Interviewer: The target is a lipocalin-like domain-containing protein from Flavobacteriaceae.

Target sequence: MKNTFLIIFIFGFLCCYAQKKSELIIGTWKYEKGIDLRTLEEKMSDENKEPLIIESDEKSDTFLTFNKEYIYYNKKEFGQWKIIKDSLLVYRKISKDKEHLDKKIRDEYLKDEFLVLKKDGIYLSKPYYLKIKKLVKETLEFGNEKRYSIYKRFK

Starting minibinder sequence: MKPKSVLSEVQLEKLKFKLEFAAFQYDLGILADLSKKERIKELLQAADDGDGKIKFRYDSDNAEVDAKLIGDTLTLEIFEKNGKVRIAFVKLD

The two are predicted to dock like this:
């Protein structure tokens, strides 16, 4: 009887802790479709900095895999990631072979805030911010408010 | 004012990342292939010449891209073998 209450209490605590978004996103996700709710005027605005895609591909073999450190896009390492509140941050590593970037190019990147200096002198790109619109066991939706992608957990 | 087809190395890297993230977000793997700096330079040159078609191989099939640069916006019309047509509008920084 006493051990039963302790086990239930510990299990309840671990279950709540295990539902963190960073743990839930781990695994492999299959692209389902893209959603674009923007008007034509919004899509063509000079303020729009993102690529506009006119046709979404409902049938796709795209897979995203998250482990603790990396995102893999179709089995290729794409970048590092972090979740802060409801944002997925994606960082691209400046090539290891270009760790000693041309000083002028590096200074231009830093002035433009395109680089983030990481521990040990390794440079990462400024993160690409994606809003997590939904993250549950079977469904991942991320992007921005009016333009986002839907993934389903694979397997 | 810079010529339309000439981008700095920083601008090329930014454009490369935009196309890679679009491929990532919207399942447009062909954009990831088009994001290579040499390919981008070919597209910009073709757009400047006004004869913007570039043929290439993607996923063991022939593909074609028609590129136009109007103001600071690069338009890529992408034709795949299965008859699928996709259009990408990419604003240059």

Designer: Every structure and outcome here is computed, with no affinity measured.

Interviewer: What does F21L do to the binder?

Designer: The calculation disfavors it. F21, on the binder's first helix, rests against target F78, V90 and Y128. Leucine may be too small for that hydrophobic patch, though the model cannot place this design reliably.

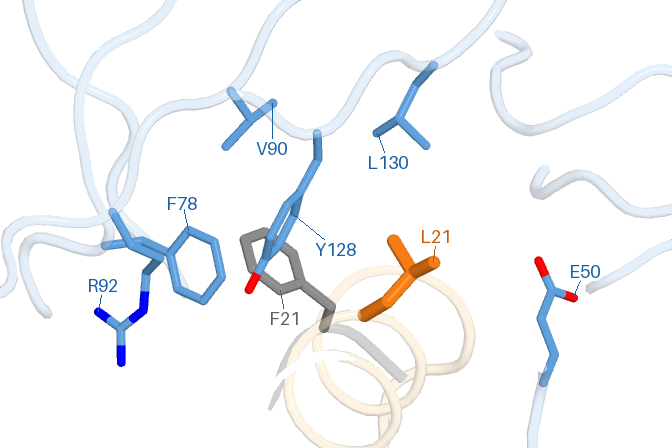
Close-up of F21L near target F78, V90 and Y128, with the old side chain gray, the new one orange and target residues blue. Each close-up shows one of several predicted models, with close polar atoms joined by dashes; the text goes by what most predictions agree on, which may be fewer bonds.

Interviewer: And F21D?

Designer: Predicted binding is weaker, and the pose is uncertain. Aspartate probably removes the ring's packing while bringing a charge into nonpolar surroundings.

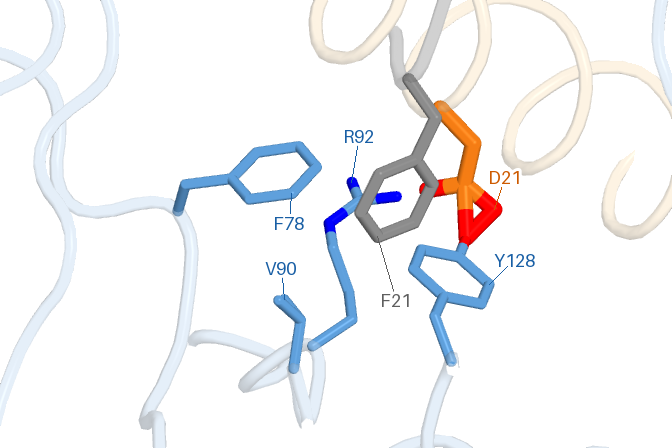
F21D with target F78, V90, R92 and Y128.

Interviewer: What about F17N, one helical turn earlier?

Designer: It is predicted to be deleterious. Binder F17 lies against target R92, F114 and S125. No dependable pose emerges, but a small amide presumably cannot cover the same surface.

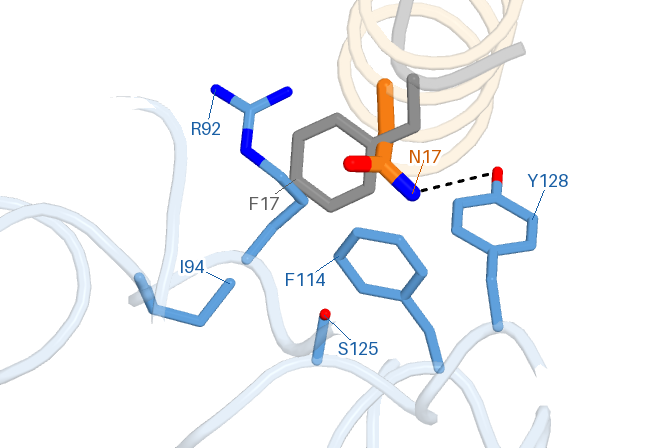
F17N with target R92, F114 and S125.

Interviewer: How does Q25L fare?

Designer: Predicted binding is reduced. Binder Q25, late in the first helix, hydrogen-bonds to target S149 through its backbone. Leucine could do that too, so this contact doesn't explain the result, and the new placement is doubtful.

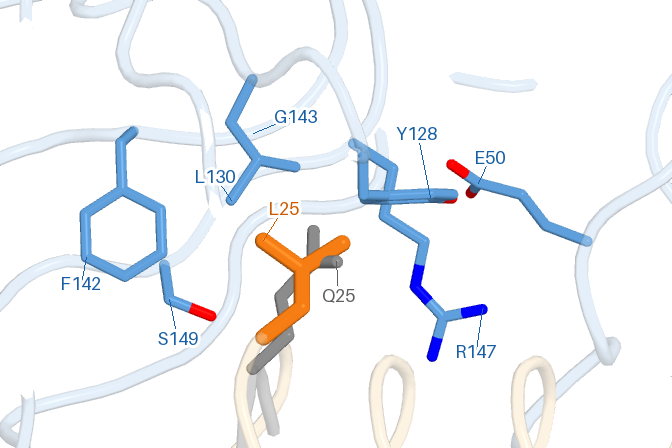
Q25L with target Y128, L130, R147 and S149.

Interviewer: What happens with F17Q?

Designer: It is predicted to destabilize the complex, again with an unresolved pose. Glutamine reaches farther than asparagine, yet neither substitutes for the ring, suggesting that target R92 and F114 prefer a broad, nonpolar partner.

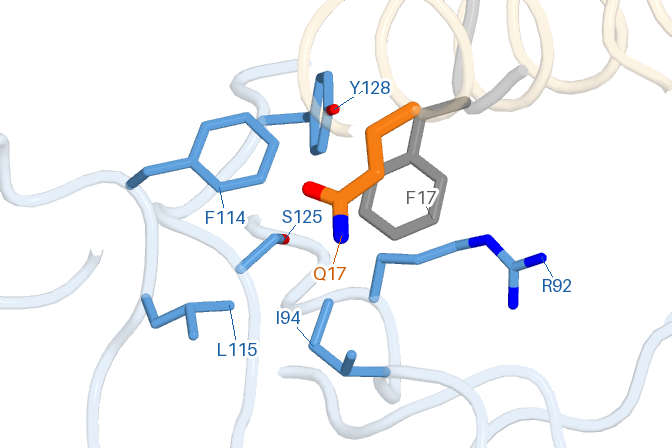
F17Q with target R92, F114 and S125.

Interviewer: And K37E, on the binder's third helix?

Designer: The calculation disfavors it. Binder K37 sits near target K98, so reversing the charge might be expected to relieve repulsion. The model settles on no clear arrangement, and the contacts offer no explanation.

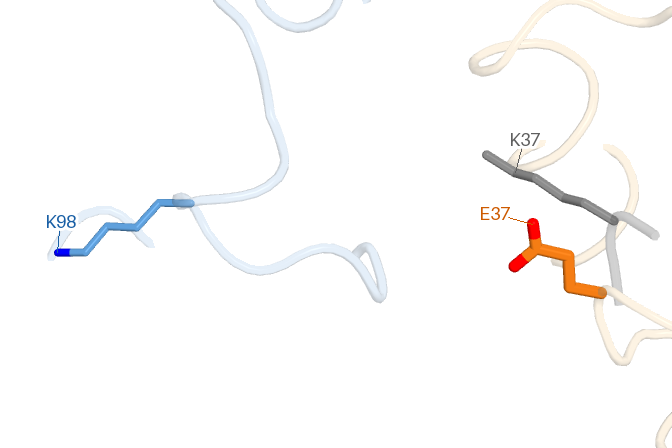
K37E with target K98.

Interviewer: What is the effect of E13S?

Designer: Predicted binding is essentially unchanged. E13, on the binder's first helix, leans on target Y109 and F114. That packing may be dispensable, but the serine design's pose is too uncertain to say. The baseline, our best design so far, remains the starting sequence.

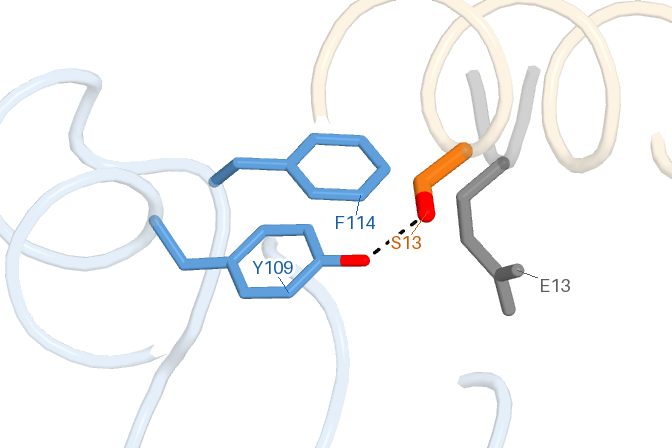
E13S with target Y109 and F114.

Interviewer: How about Y26P?

Designer: It is predicted to be deleterious. Y26 ends the binder's first helix and contacts target I53 and R147. Proline removes the aromatic ring and constrains the backbone, and either could matter, since no trustworthy pose distinguishes them.

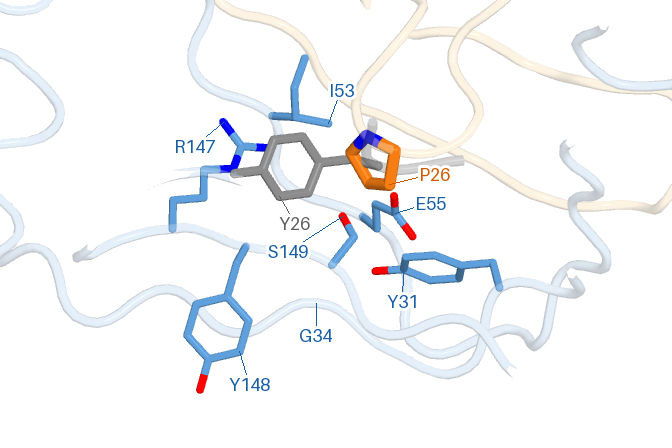
Y26P with target I53, R147 and S149.

Interviewer: What does A32M do?

Designer: Predicted binding is improved. A32, on the binder's second helix, has no consistent target contact, whereas methionine reaches target Y73 and F78. Its flexible, nonpolar chain probably fills space beside those rings. Binder Q25 also gains a hydrogen bond to target Y128, while binder A22, L28 and F89 lose some packing. A32M enters the baseline.

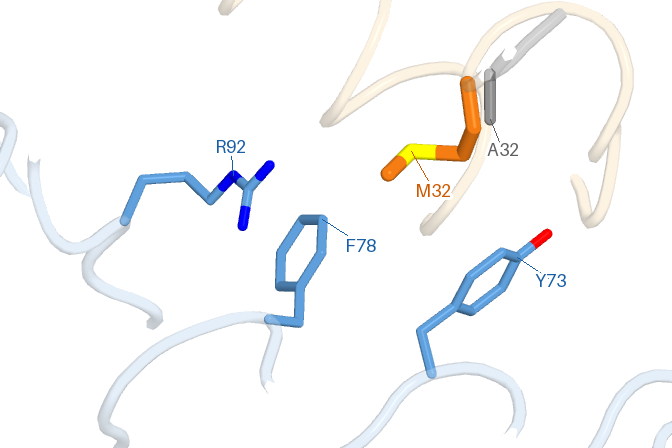
A32M with target Y73, F78 and R92.

Interviewer: And Y26F on that baseline?

Designer: It is predicted to be neutral. Binder Y26 now touches target L52, I54 and R147 and hydrogen-bonds to R147. Phenylalanine keeps only the R147 packing, while binder V10, A22 and L28 gain contacts. Taken with the proline result, this suggests the hydroxyl matters less than the ring or backbone shape. The baseline keeps tyrosine.

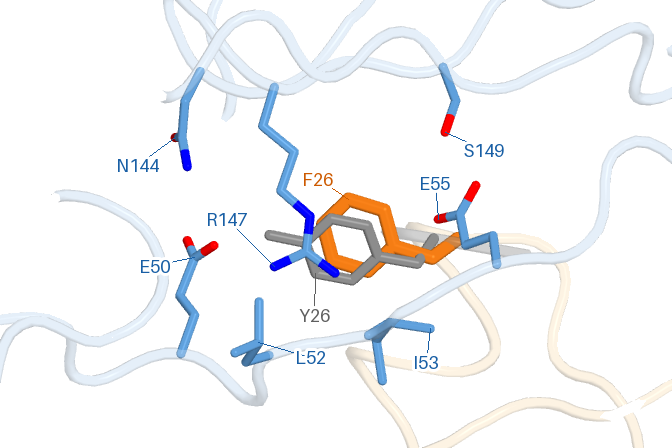
Y26F with target L52, I53 and R147.

Interviewer: What comes of K14F?

Designer: Predicted binding is much weaker. K14, on the binder's first helix, forms a salt bridge with target D112 and lies along target F114. Phenylalanine cannot pair with the charge and may fit poorly, although the model leaves its position in doubt.

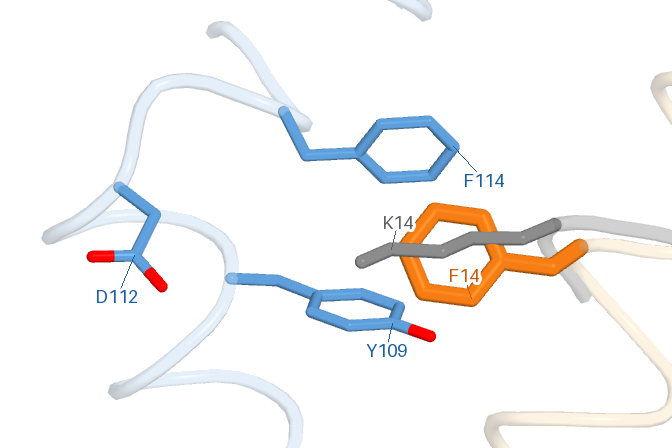
K14F with target Y109, D112 and F114.

Interviewer: And E20Y, on the same helix?

Designer: The calculation disfavors it. Binder E20 lies against target R92 and forms a salt bridge with it. Losing that charge pair is a plausible cause, but the tyrosine design has no reliable pose to confirm it.

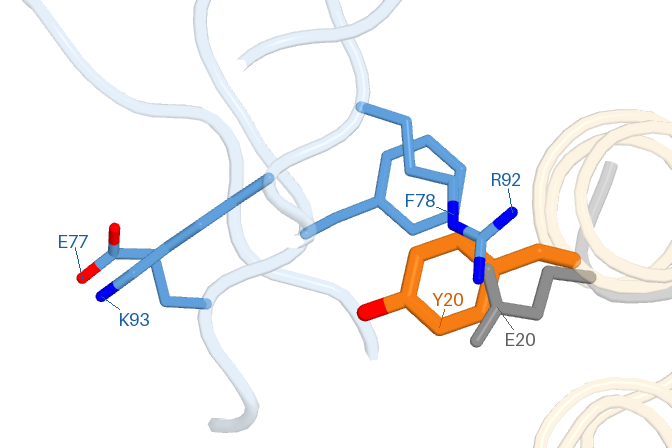
E20Y with target F78 and R92.

Interviewer: How does D27S fare?

Designer: It is predicted to stabilize the complex. D27, in the loop after the binder's first helix, touches target Y31 and T62 and hydrogen-bonds to target S60 and T62. Serine keeps all this and adds a backbone hydrogen bond to S60, while binder V10 gains contact with target E108. A small, neutral hydroxyl may satisfy these partners without the cost of burying a charge. D27S is carried forward.

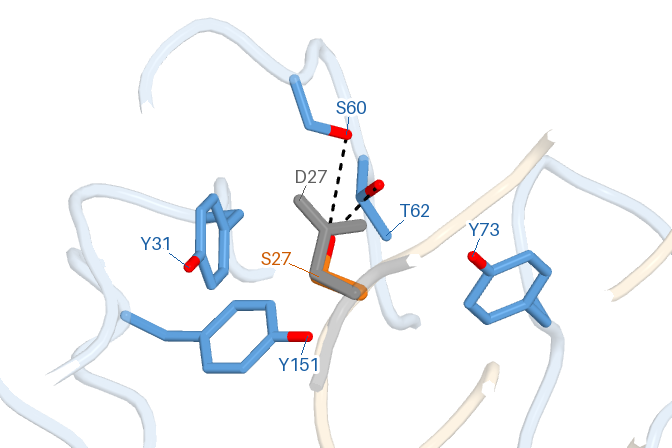
D27S with target Y31, S60 and T62.

Interviewer: What if that serine then changes, with S27F?

Designer: Predicted binding is reduced. Phenylalanine still touches target Y31 and T62, but the hydrogen bonds disappear. Binder R86 gains a salt bridge to target E58, while binder F21 loses target F78 and binder Q25 its bond to target Y128. The site seems to prefer a compact polar group, and serine stays.

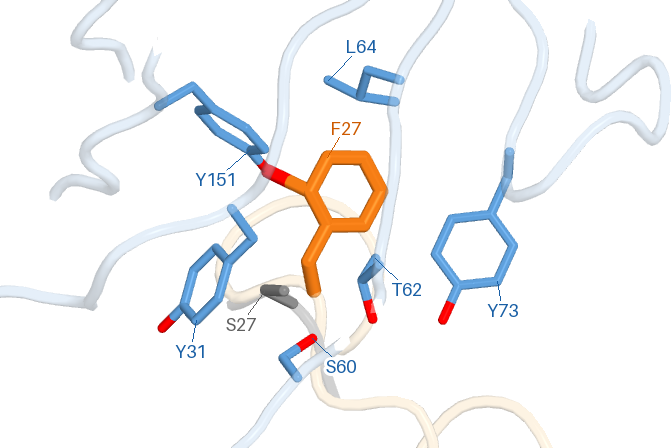
S27F with target Y31, S60 and T62.

Interviewer: What about Q25D?

Designer: Predicted binding is much stronger. Aspartate keeps glutamine's hydrogen bonds to target Y128 and S149 and its contact with target L130, then adds packing on Y128 and a salt bridge to target R147. Binder F21 also reaches target S125. The charge pair probably drives the gain, and a preference for polarity would fit the earlier leucine result. Q25D joins the baseline.

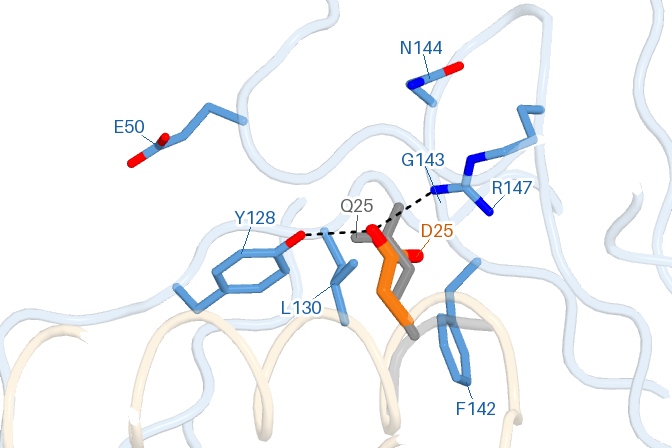
Q25D with target Y128, L130 and R147.

Interviewer: And R86I, on the binder's fourth strand?

Designer: It is predicted to be beneficial. Arginine's salt bridge with target E58 gives way to isoleucine packing on target S56. Binder V10, F17 and K18 gain contacts with target F114, L115 and P51, respectively, while binder F21 and L28 lose some. Isoleucine suits strands and may steady this one against the target, and an exposed salt bridge is often worth little. The baseline takes R86I.

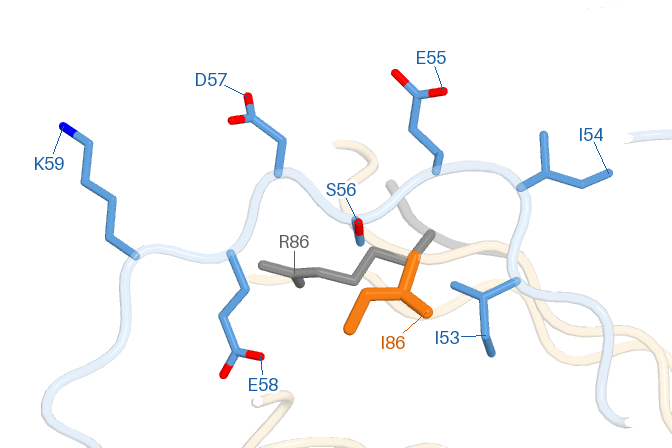
R86I with target S56, D57 and E58.

Interviewer: What does L19V do?

Designer: The calculation strongly disfavors it. L19, on the binder's first helix, only grazes target P51. With valine, the binder adopts a different pose, and the residue brushes target Y129 instead. Such faint contacts don't explain the loss, though valine may weaken the helix or the binder's internal packing.

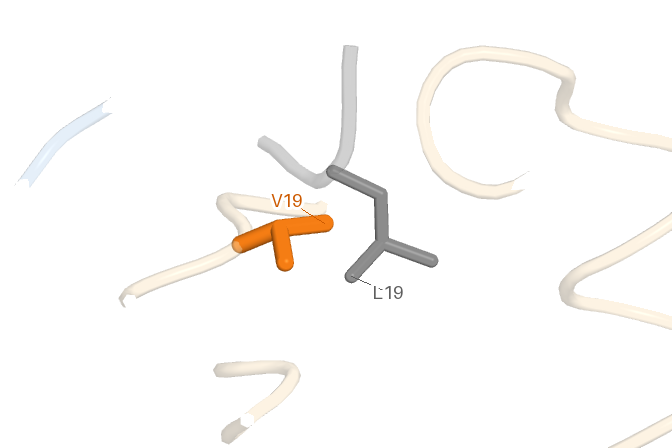
L19V, with the old binder laid onto the new pose and no target residue close enough to be drawn.

Interviewer: Which design is best overall?

Designer: The one carrying Q25D+D27S+A32M+R86I. Its predicted binding is much stronger than that of the start, and its interface is modelled with confidence.

Final sequence: MKPKSVLSEVQLEKLKFKLEFAAFDYSLGILMDLSKKERIKELLQAADDGDGKIKFRYDSDNAEVDAKLIGDTLTLEIFEKNGKVIIAFVKLD

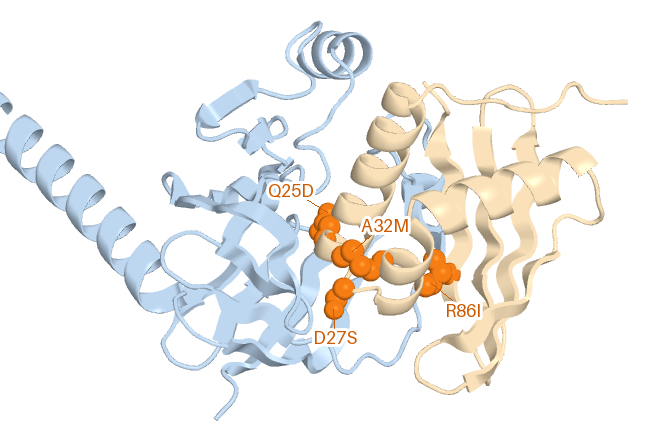
The whole final complex, with the target pale blue, the binder pale orange and side chains that differ from the start as orange spheres.

Interviewer: What does this target want from a binder?

Designer: The predictions favor a helix presenting aromatic rings, with binder F17 against target R92 and F114, and binder F21 against target F78, V90 and Y128. Binder F24, though never edited, sits among target L64, I71, Y73 and F142. Beside this core, they favor methionine at binder position 32, reaching target Y73 and F78.

Around it, they favor acids at binder positions 20 and 25, facing target R92 and R147, and lysine at 14 beside target F114, although its bridge to target D112 is absent from the final model. Binder position 26 accepts tyrosine or phenylalanine, and 27 suits a small hydroxyl near target T62. Binder I87 and F89 pair through their backbones with the target strand from L52 to E55, with isoleucine preferred next door at binder position 86.

The calculations argue against smaller or polar replacements at binder positions 17 and 21, the aromatic substitutions tried at 14, 20 and 27, leucine at 25 and proline at 26. They also favor keeping binder L19 and K37, even though their target contacts give no reason to.